# Reading an antibody interface, side chain by side chain

The surface we are looking at is formed by two helices and the strand and loops beside them, with acidic side chains set among hydrophobic patches. It belongs to a cyclic-phosphate processing Receiver domain-containing protein from Gammaproteobacteria, and an antibody Fv covers it.

Here is the target: MQVYLDDERATPEGWVRVYWPDEAIALLQTGEVTRISLDHDLGDDARGTGYDVIVWIEEAVIARGFRPPQIAVHSANPAARLRMQAGIEAIARAWADRANRAG

Here is the starting design: VH: QVQLVQSGAEVKKPGASVKVSCKASGYTFTDSIIHWVRQAPGQGLEWIGYILVEVSVTYYNQKFKNRVTMTRDTSTSTAYMELSRLRSEDTAVYYCARKPRGKQKPGESRVIWGQGTTLTVSS VL: DIQMTQSPSSLSASVGDRVTITCKASQSVTLRVRNYLNWYQQKPGKAPKLLIYAASSLESGVPSRFSGSGSGTDFTLTISPVQAEDFATYYCQQSLYYPATFGAGTKLELK

Here is the predicted structure of the unmutated complex.
């Protein structure tokens, strides 16, 4: 499935919409998410941002060998996009490192 | 103005099924996720699962796997939770809840709860 | 599943007291700096009411005598001073890993 995390924008055709990071994380835990697209600003930073999902995926890859989905960012916030993109790159490195160790 | 109104109390025998309704008003029903939570008498709260209303995708607590089904009817803005093969341990108050999307309006709660539906399972 | 252990299971207090309730998660519910830990208040016959989200953020309309703190696995709800309307049961809840799980509750009773 393709998951869209956003608080305002219309959901793209064929995508499953979630609103908060923990809801996206619940779907990721199924192992059936093939693509995820993340906004950063969800209307309440204290409850979480799209960056939280990236942090969760990285931890899951490192700790449990979680196979990451294809990850995209659709946030209009330039500073958030840079941080999230760096996080996506860190996930890719962690996955490659784990695959090499498994061998 | 956002409200979740649940169906009335139910009394069931072991082995039966129950279907609890949760009617939403005051927001666009298809843009939300509905959570279901229960509370046995004198016990704490227990999360059952959720449904993504727009696409009817569900995620259930493993404890209830194969006994719970969550559905919705978008024409009536109503979510449903059905629990089958009832046991006395299923006696509880069942709640539906949602998280508002977008920026919080002043005075709006970050979690909106239904009033609860009491289920009694007894011989 | 993440187990949430609340302490104490009950306590008695007088109006004006300071009370502290603790919640311990079986594993961290913190993603970097964000705590996925909520506190709910519940009165008999009523649905739970959110008091604190993200461990320390006060829900709209909740009095400032309620405060939350902690990170990782250890969290605290403080009520100071206790008012007559605060006698209720309090639950912590983690929402980072599904199934979302609640503590067993802490009943605050009038002494």
């Amino acid at each position: 499935m393709q998951v869209y995390l956003d608080d305002e924008r219309a959901t793209p055709e064929g995508w499953v919409r979630v609103y908060w990071p923990d809801e996206a994380i619940a779907l990721l835990q199924t192992g059936e998410v093939t693509r995820i697209s993340l906004d950063h600003d969800l209307g309440d930073d204290a409850r979480g941002t799209g960056y939280d999902v990236i942090v969760w995926i990285e931890e899951a890859v490192i700790a449990r060998g979680f196979r990451p989905p294809q990850i995209a960012v659709h946030s209009a916030n330039p500073a958030a996009r840079l941080r999230m993109q760096a996080g996506i790159e860190a996930i890719a490195r962690a996955w490659a490192d784990r695959a090499n160790r498994a061998g | 103005q956002v409200q979740l109104v649940q169906s009335g109390a139910e009394v069931k025998k072991p082995g039966a099924s129950v279907k609890v309704s949760c009617k939403a008003s005051g927001y666009t029903f298809t843009d939300s996720i509905i959570h279901w939570v229960r509370q046995a008498p004198g016990q704490g709260l227990e999360w059952i699962g959720y449904i993504l209303v727009e696409v009817s995708v569900t995620y259930y607590n493993q404890k209830f796997k194969n006994r719970v089904t969550m559905t919705r009817d978008t024409s009536t803005s109503t979510a449903y939770m059905e629990l089958s093969r009832l046991r006395s341990e299923d006696t509880a108050v069942y709640y539906c809840a949602r998280k508002p999307r977008g920026k919080q309006k002043p005075g709006e709660s970050r979690v909106i709860w239904g009033q609860g539906t009491t289920l009694t399972v007894s011989s | 599943d993440i187990q949430m252990t609340q302490s104490p299971s009950s306590l008695s207090a007088s109006v004006g007291d300071r009370v502290t309730i603790t919640c311990k998660a079986s594993q961290s519910v913190t993603l970097r700096v964000r705590n996925y830990l909520n506190w709910y208040q519940q009165k008999p016959g009523k649905a739970p009411k959110l008091l604190i989200y993200a461990a320390s953020s006060l829900e709209s309309g909740v009095p400032s005598r309620f405060s939350g703190s902690g990170s990782g696995t250890d969290f605290t709800l403080t009520i100071s001073p206790v008012q007559a309307e605060d006698f209720a049961t309090y639950y912590c809840q983690q929402s980072l890993y599904y199934p979302a799980t609640f503590g067993a509750g802490t009943k605050l009773e009038l002494k």

Binder residues carry HC for the heavy chain or LC for the light chain, and unlabelled residues are the target's. Numbering runs sequentially along each chain. Every structure and effect here comes from computing and comparing predicted interfaces, and none is measured.

## 1. HC R to V at position 101

We begin in the third HC loop, with R to V at position 101. The arginine rests against the target's Y19. The predicted consequence is that binding worsens sharply. No reliable pose emerges, so we can only infer that a short, branched side chain cannot stand in for a long, charged one.

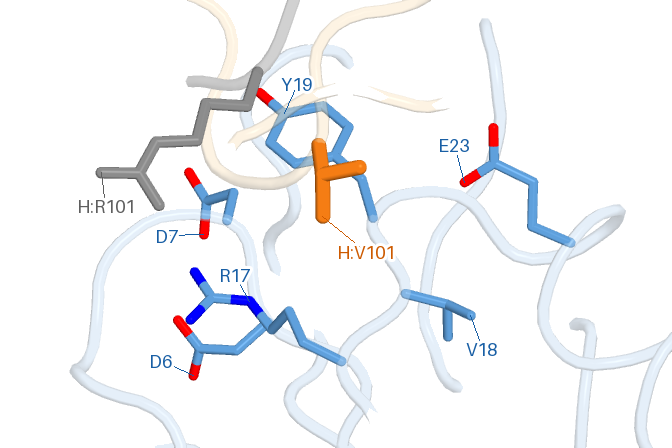
HC R (gray) to V (orange) at position 101, with target residues in blue, including D7, R17, Y19 and E23. These views use one predicted model apiece and draw its polar contacts as dashes; the discussion ignores those that don't recur across predictions.

## 2. HC R to L at position 101

This candidate changes the same Y19 contact with HC R to L at position 101. It leaves the modelled hold far looser than in the best design so far. The pose is uncertain, but a longer hydrophobic side chain apparently does not replace arginine either.

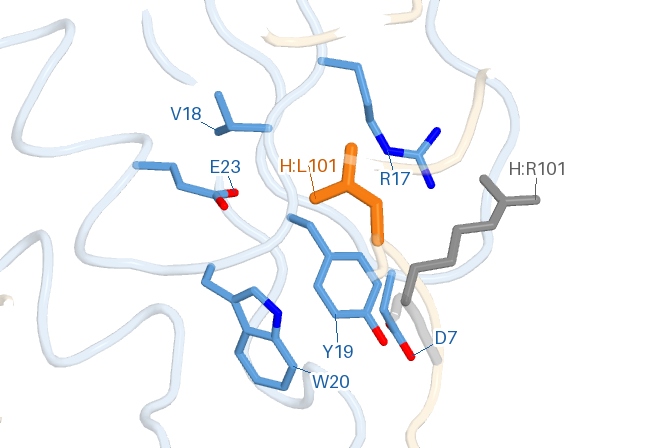
HC R to L at position 101, with target R17, Y19, W20 and E23.

## 3. HC R to P at position 101

Now HC R to P at position 101 swaps Y19's partner for a ring that restricts the backbone. Under this replacement, predicted affinity falls steeply, again without a trustworthy pose. All three substitutes lack arginine's reach, charge and side-chain hydrogen bonding, any of which could matter.

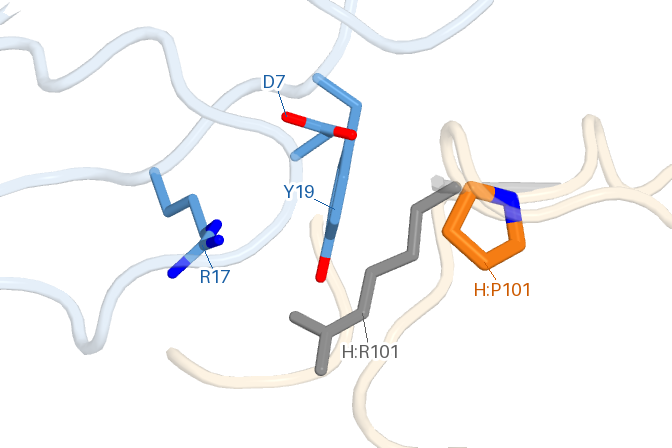
HC R to P at position 101, with target D7, R17 and Y19.

## 4. LC L to K at position 31

In the first LC loop comes L to K at position 31, where leucine lies against D52, V55 and W56. Compared with the best design so far, this produces much looser computed binding. The binder cannot be placed with confidence. Burying a charge against V55 and W56 is probably costly, even with an acid nearby.

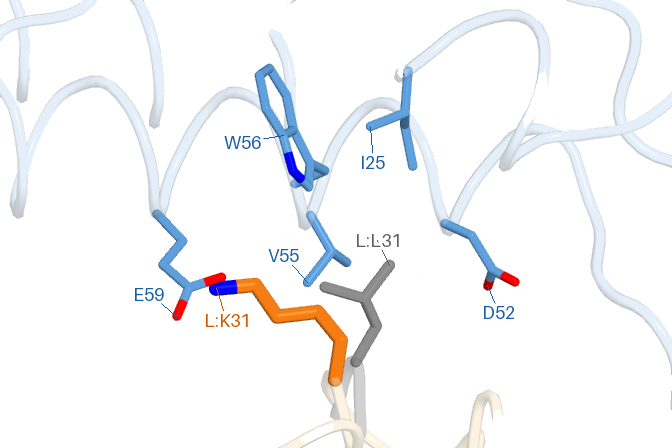
LC L to K at position 31, with target D52, V55 and W56.

## 5. LC R to E at position 34

Next is LC R to E at position 34. The arginine forms a salt bridge with D52, touches G48 and hydrogen bonds to the backbone of D45. Once introduced, glutamate is predicted to impair binding severely. We have no dependable pose, though repulsion from D52 is a plausible cause.

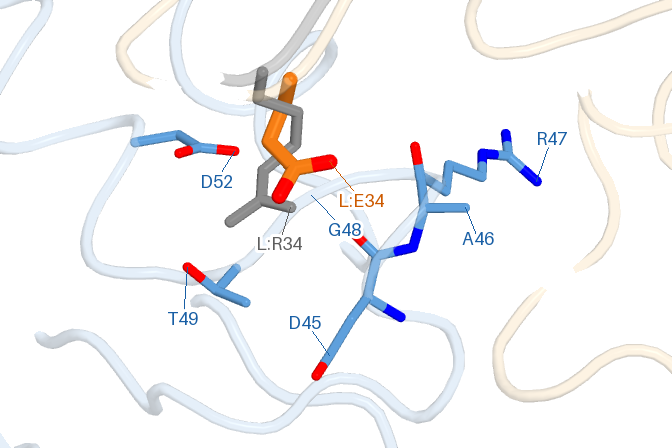
LC R to E at position 34, with target D45, R47, G48 and D52.

## 6. HC R to K at position 110

HC R to K at position 110 changes an arginine that pairs with D44 but also sits near the positive R47. The outcome is a binder predicted to be tighter, and we carry the replacement forward.

The lysine makes no lasting target contact. Elsewhere, the backbone of LC L96 gains hydrogen bonds to Q29 and W56, and HC Y59 reaches Q29, while LC R32 loses its hydrogen bond to Y51. Easing the repulsion from R47 may let the interface settle.

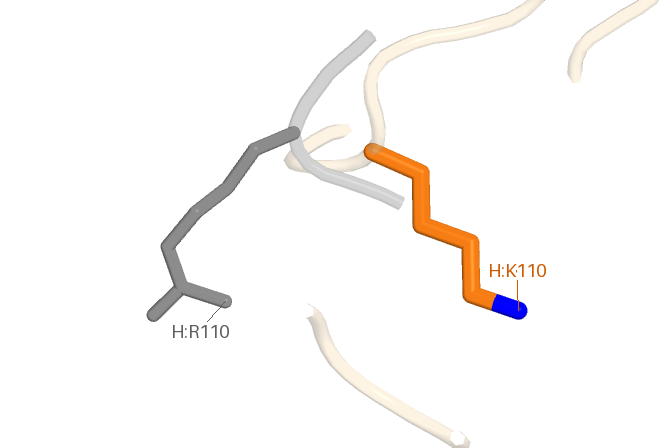
HC R to K at position 110, with no target residue near enough to draw.

## 7. HC G to V at position 102

Consider HC G to V at position 102, where the glycine backbone hydrogen bonds to E23. The modelled consequence is that binding worsens, so glycine stays. Valine keeps no steady contact, and neighbouring HC R101 trades the backbone of R17 for that of D7. The loop may need a shape that glycine adopts more easily.

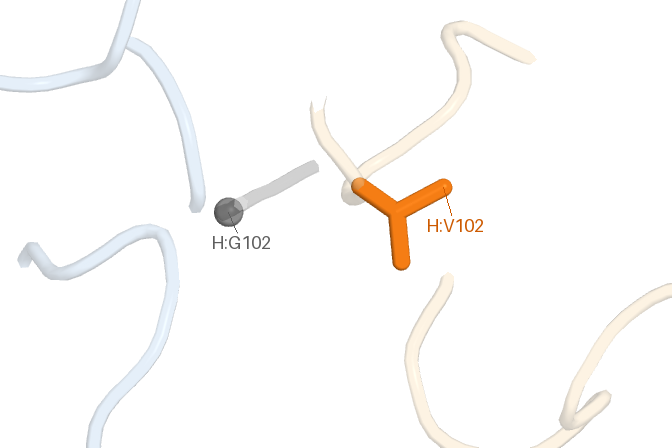
HC G to V at position 102, with no target residue in drawing range.

## 8. LC R to L at position 32

LC R to L at position 32 removes an arginine that touches Y51 and V55, pairs with D52 and lies near R83. It leaves the predicted hold about as it was, and we keep arginine. Leucine still meets Y51 and V55. Losing the salt bridge may be offset by losing the repulsion from R83.

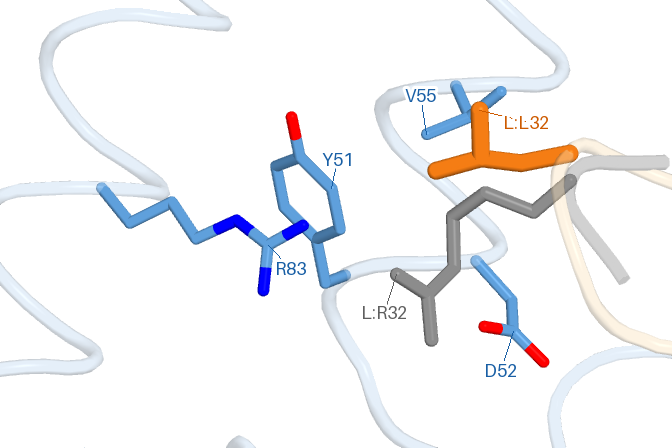
LC R to L at position 32, with target Y51, D52, V55 and R83.

## 9. HC V to A at position 55

In the second HC loop, V to A at position 55 trims a side chain that touches V16. Under this replacement, computed affinity moves upward, and the candidate becomes the best design so far.

Alanine has no persistent contact here. HC I33 gains Y19 and HC Y50 shifts toward E23, while contacts with L27 and M1 are lost. The benefit seems indirect, perhaps from room for the loops to reseat.

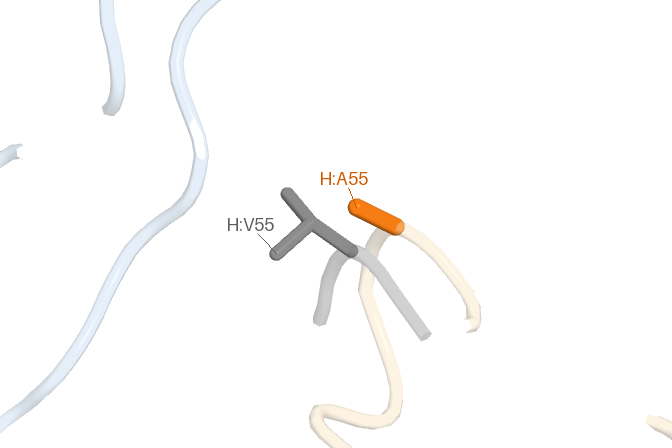
HC V to A at position 55, with no target residue close enough to show.

## 10. HC Y to H at position 50

HC Y to H at position 50 changes a ring that lies on E23 and A26 and hydrogen bonds to the E23 backbone. Against the best design so far, it produces roughly equivalent predicted binding and is not kept. Histidine only grazes E23, and the contacts do not explain why that costs so little.

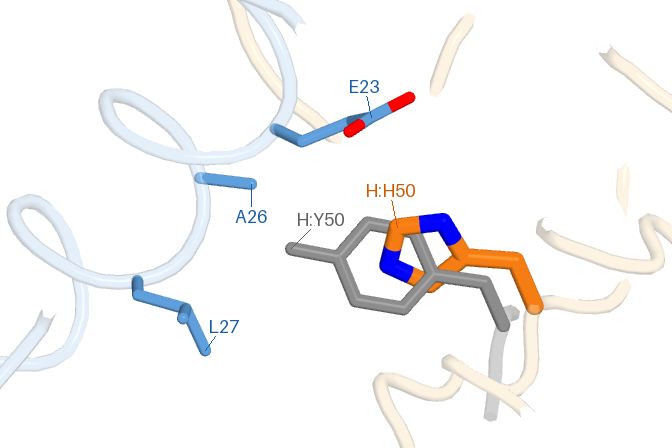
HC Y to H at position 50, with target E23, A26 and L27.

## 11. LC S to K at position 57

In the second LC loop, S to K at position 57 lengthens a residue that just brushes A46. When introduced, it has little effect on modelled binding, so serine stays. Lysine does lie against A46, but a flexible side chain on so small a partner probably adds little.

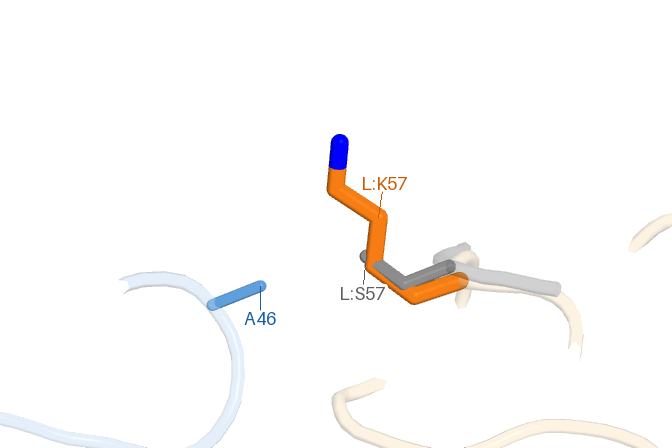
LC S to K at position 57, with target A46.

## 12. HC Y to F at position 59

HC Y to F at position 59 takes the hydroxyl off a ring resting on A26 and T30. The predicted outcome is a binder on par with the best design so far, which we retain. Phenylalanine keeps both contacts, suggesting that the hydroxyl is dispensable.

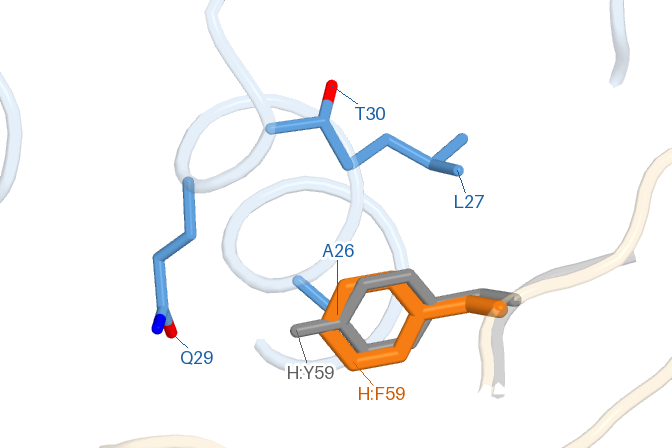
HC Y to F at position 59, with target A26, Q29 and T30.

## 13. HC P to S at position 100

Now take HC P to S at position 100. Proline touches R47, and its backbone hydrogen bonds to W20. The computed consequence is that binding holds about level, and proline stays. Serine keeps the W20 bond and adds hydrogen bonds to R47, but HC K103 lets go of D7. The gains and losses may cancel.

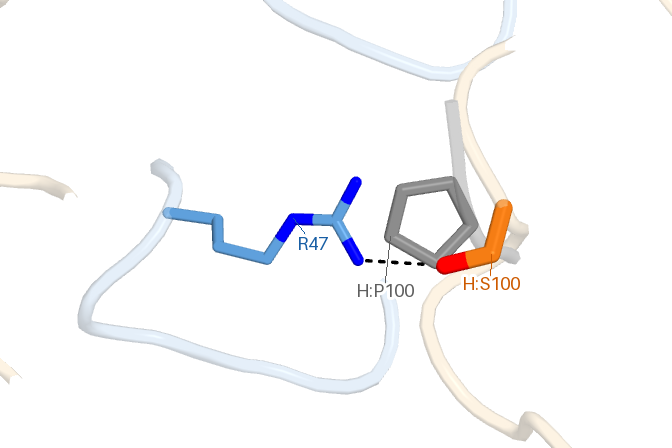
HC P to S at position 100, with target R47.

## 14. HC I to F at position 33

In the first HC loop comes I to F at position 33, where isoleucine contacts V18, Y19 and E23. This leaves the predicted hold far tighter, and we carry it forward.

The pose shifts, with phenylalanine lying on E23 and A26. HC Y50 moves its hydrogen bond from the backbone of E23 to that of A26, and both it and HC L52 gain L27. A broad ring probably suits the space over the small A26, although the repacking around it may matter as much.

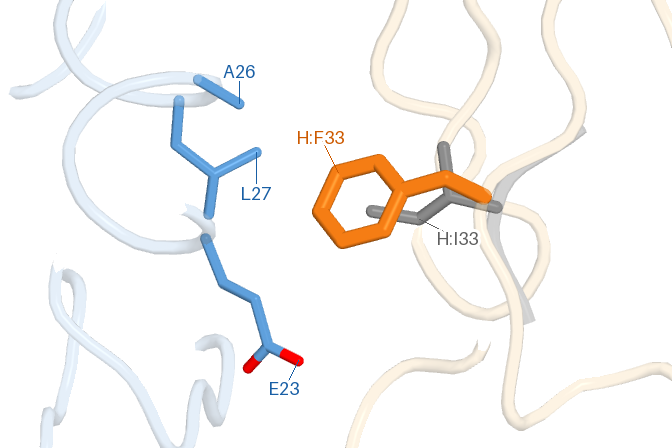
HC I to F at position 33, with target E23, A26 and L27.

## 15. LC R to A at position 34

LC R to A at position 34 shortens an arginine that now lies against R47, despite their like charges. Under this replacement, expected affinity drops a long way. Alanine only skims G48 and D52, and the third HC loop loses contacts with W20 and D7. Together with the glutamate result, this suggests that a long, positive side chain helps seat the binder near D52.

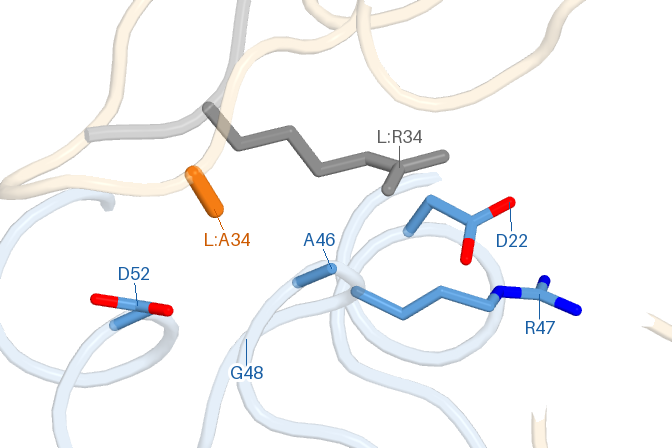
LC R to A at position 34, with target R47, G48 and D52.

## 16. HC V to L at position 57

HC V to L at position 57 enlarges a residue touching M1 and L27. Compared with the best design so far, it produces looser modelled binding. Leucine keeps M1 but loses L27, and HC A55 gives up the V16 contact it has in this pose. Valine's compact shape probably fits better.

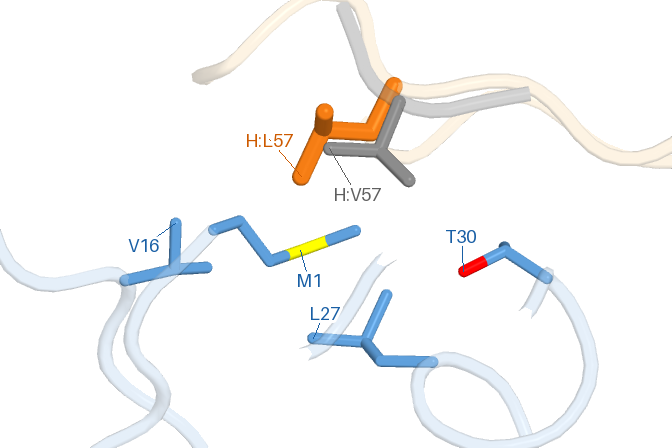
HC V to L at position 57, with target M1, V16 and L27.

## 17. LC R to W at position 32

LC R to W at position 32 replaces the arginine that lies along Y51 and V55 and pairs with D52. When introduced, tryptophan greatly impairs predicted binding. It keeps Y51 and V55 but loses D52, and HC R101 loses R17 and E23. Leucine gives up the salt bridge without penalty, albeit in an earlier design, so bulk is the likelier problem.

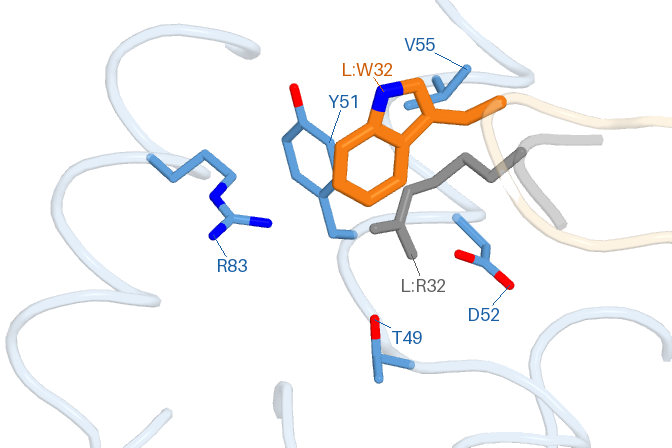
LC R to W at position 32, with target Y51, D52, V55 and R83.

## 18. HC Y to L at position 59

HC Y to L at position 59 removes a ring that now rests on Q29 and T30. The outcome is a binder predicted to roughly match the best design so far, and tyrosine stays. Leucine keeps both contacts, so ordinary hydrophobic packing seems to be enough.

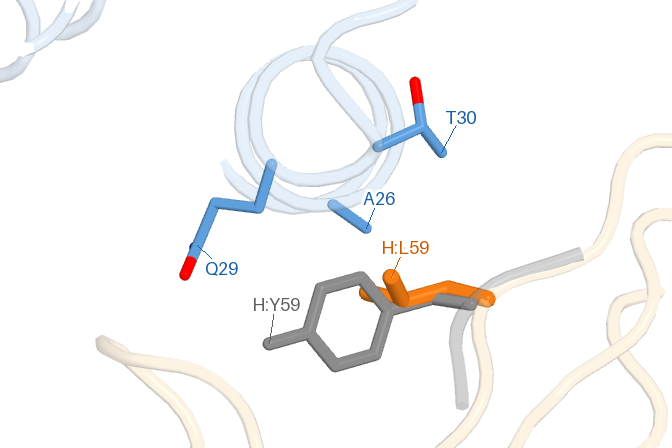
HC Y to L at position 59, with target A26, Q29 and T30.

## What this target wants

The best design overall is candidate 14, predicted to bind far better than the start. It carries three HC replacements: I to F at position 33, V to A at position 55 and R to K at position 110.

Here is its sequence: VH: QVQLVQSGAEVKKPGASVKVSCKASGYTFTDSFIHWVRQAPGQGLEWIGYILVEASVTYYNQKFKNRVTMTRDTSTSTAYMELSRLRSEDTAVYYCARKPRGKQKPGESKVIWGQGTTLTVSS VL: DIQMTQSPSSLSASVGDRVTITCKASQSVTLRVRNYLNWYQQKPGKAPKLLIYAASSLESGVPSRFSGSGSGTDFTLTISPVQAEDFATYYCQQSLYYPATFGAGTKLELK

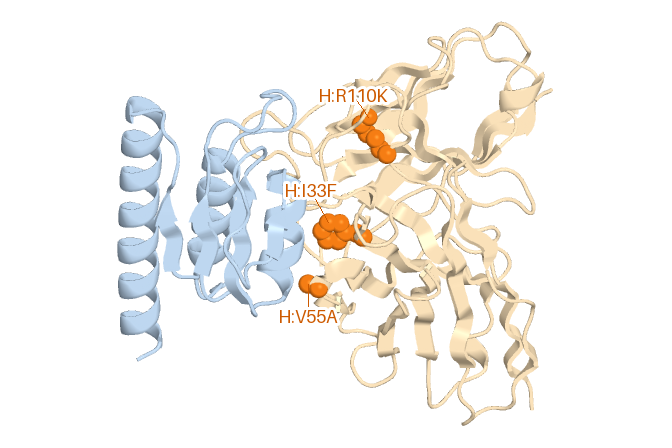
The final complex, with the target pale blue, the binder pale orange and the side chains that differ from the start as orange spheres.

On the HC side, the predictions favor phenylalanine at position 33 over the target's E23 and A26, and compact valine at 57 against M1 and L27. They favor arginine at HC 101 beside Y19, followed by glycine at HC 102. Alanine is preferred to valine at HC 55, and lysine to arginine at HC 110, apparently through effects elsewhere in the interface.

On the LC side, they favor hydrophobic leucine at position 31 against V55 and W56, and arginine at 34 beside the loop bearing R47. LC 32 accepts arginine or leucine. There is also some freedom at HC 50, HC 59, HC 100 and LC 57.

They argue against valine, leucine or proline at HC 101, added bulk at HC 102 or HC 57, lysine at LC 31, tryptophan at LC 32, and an acidic or very small side chain at LC 34.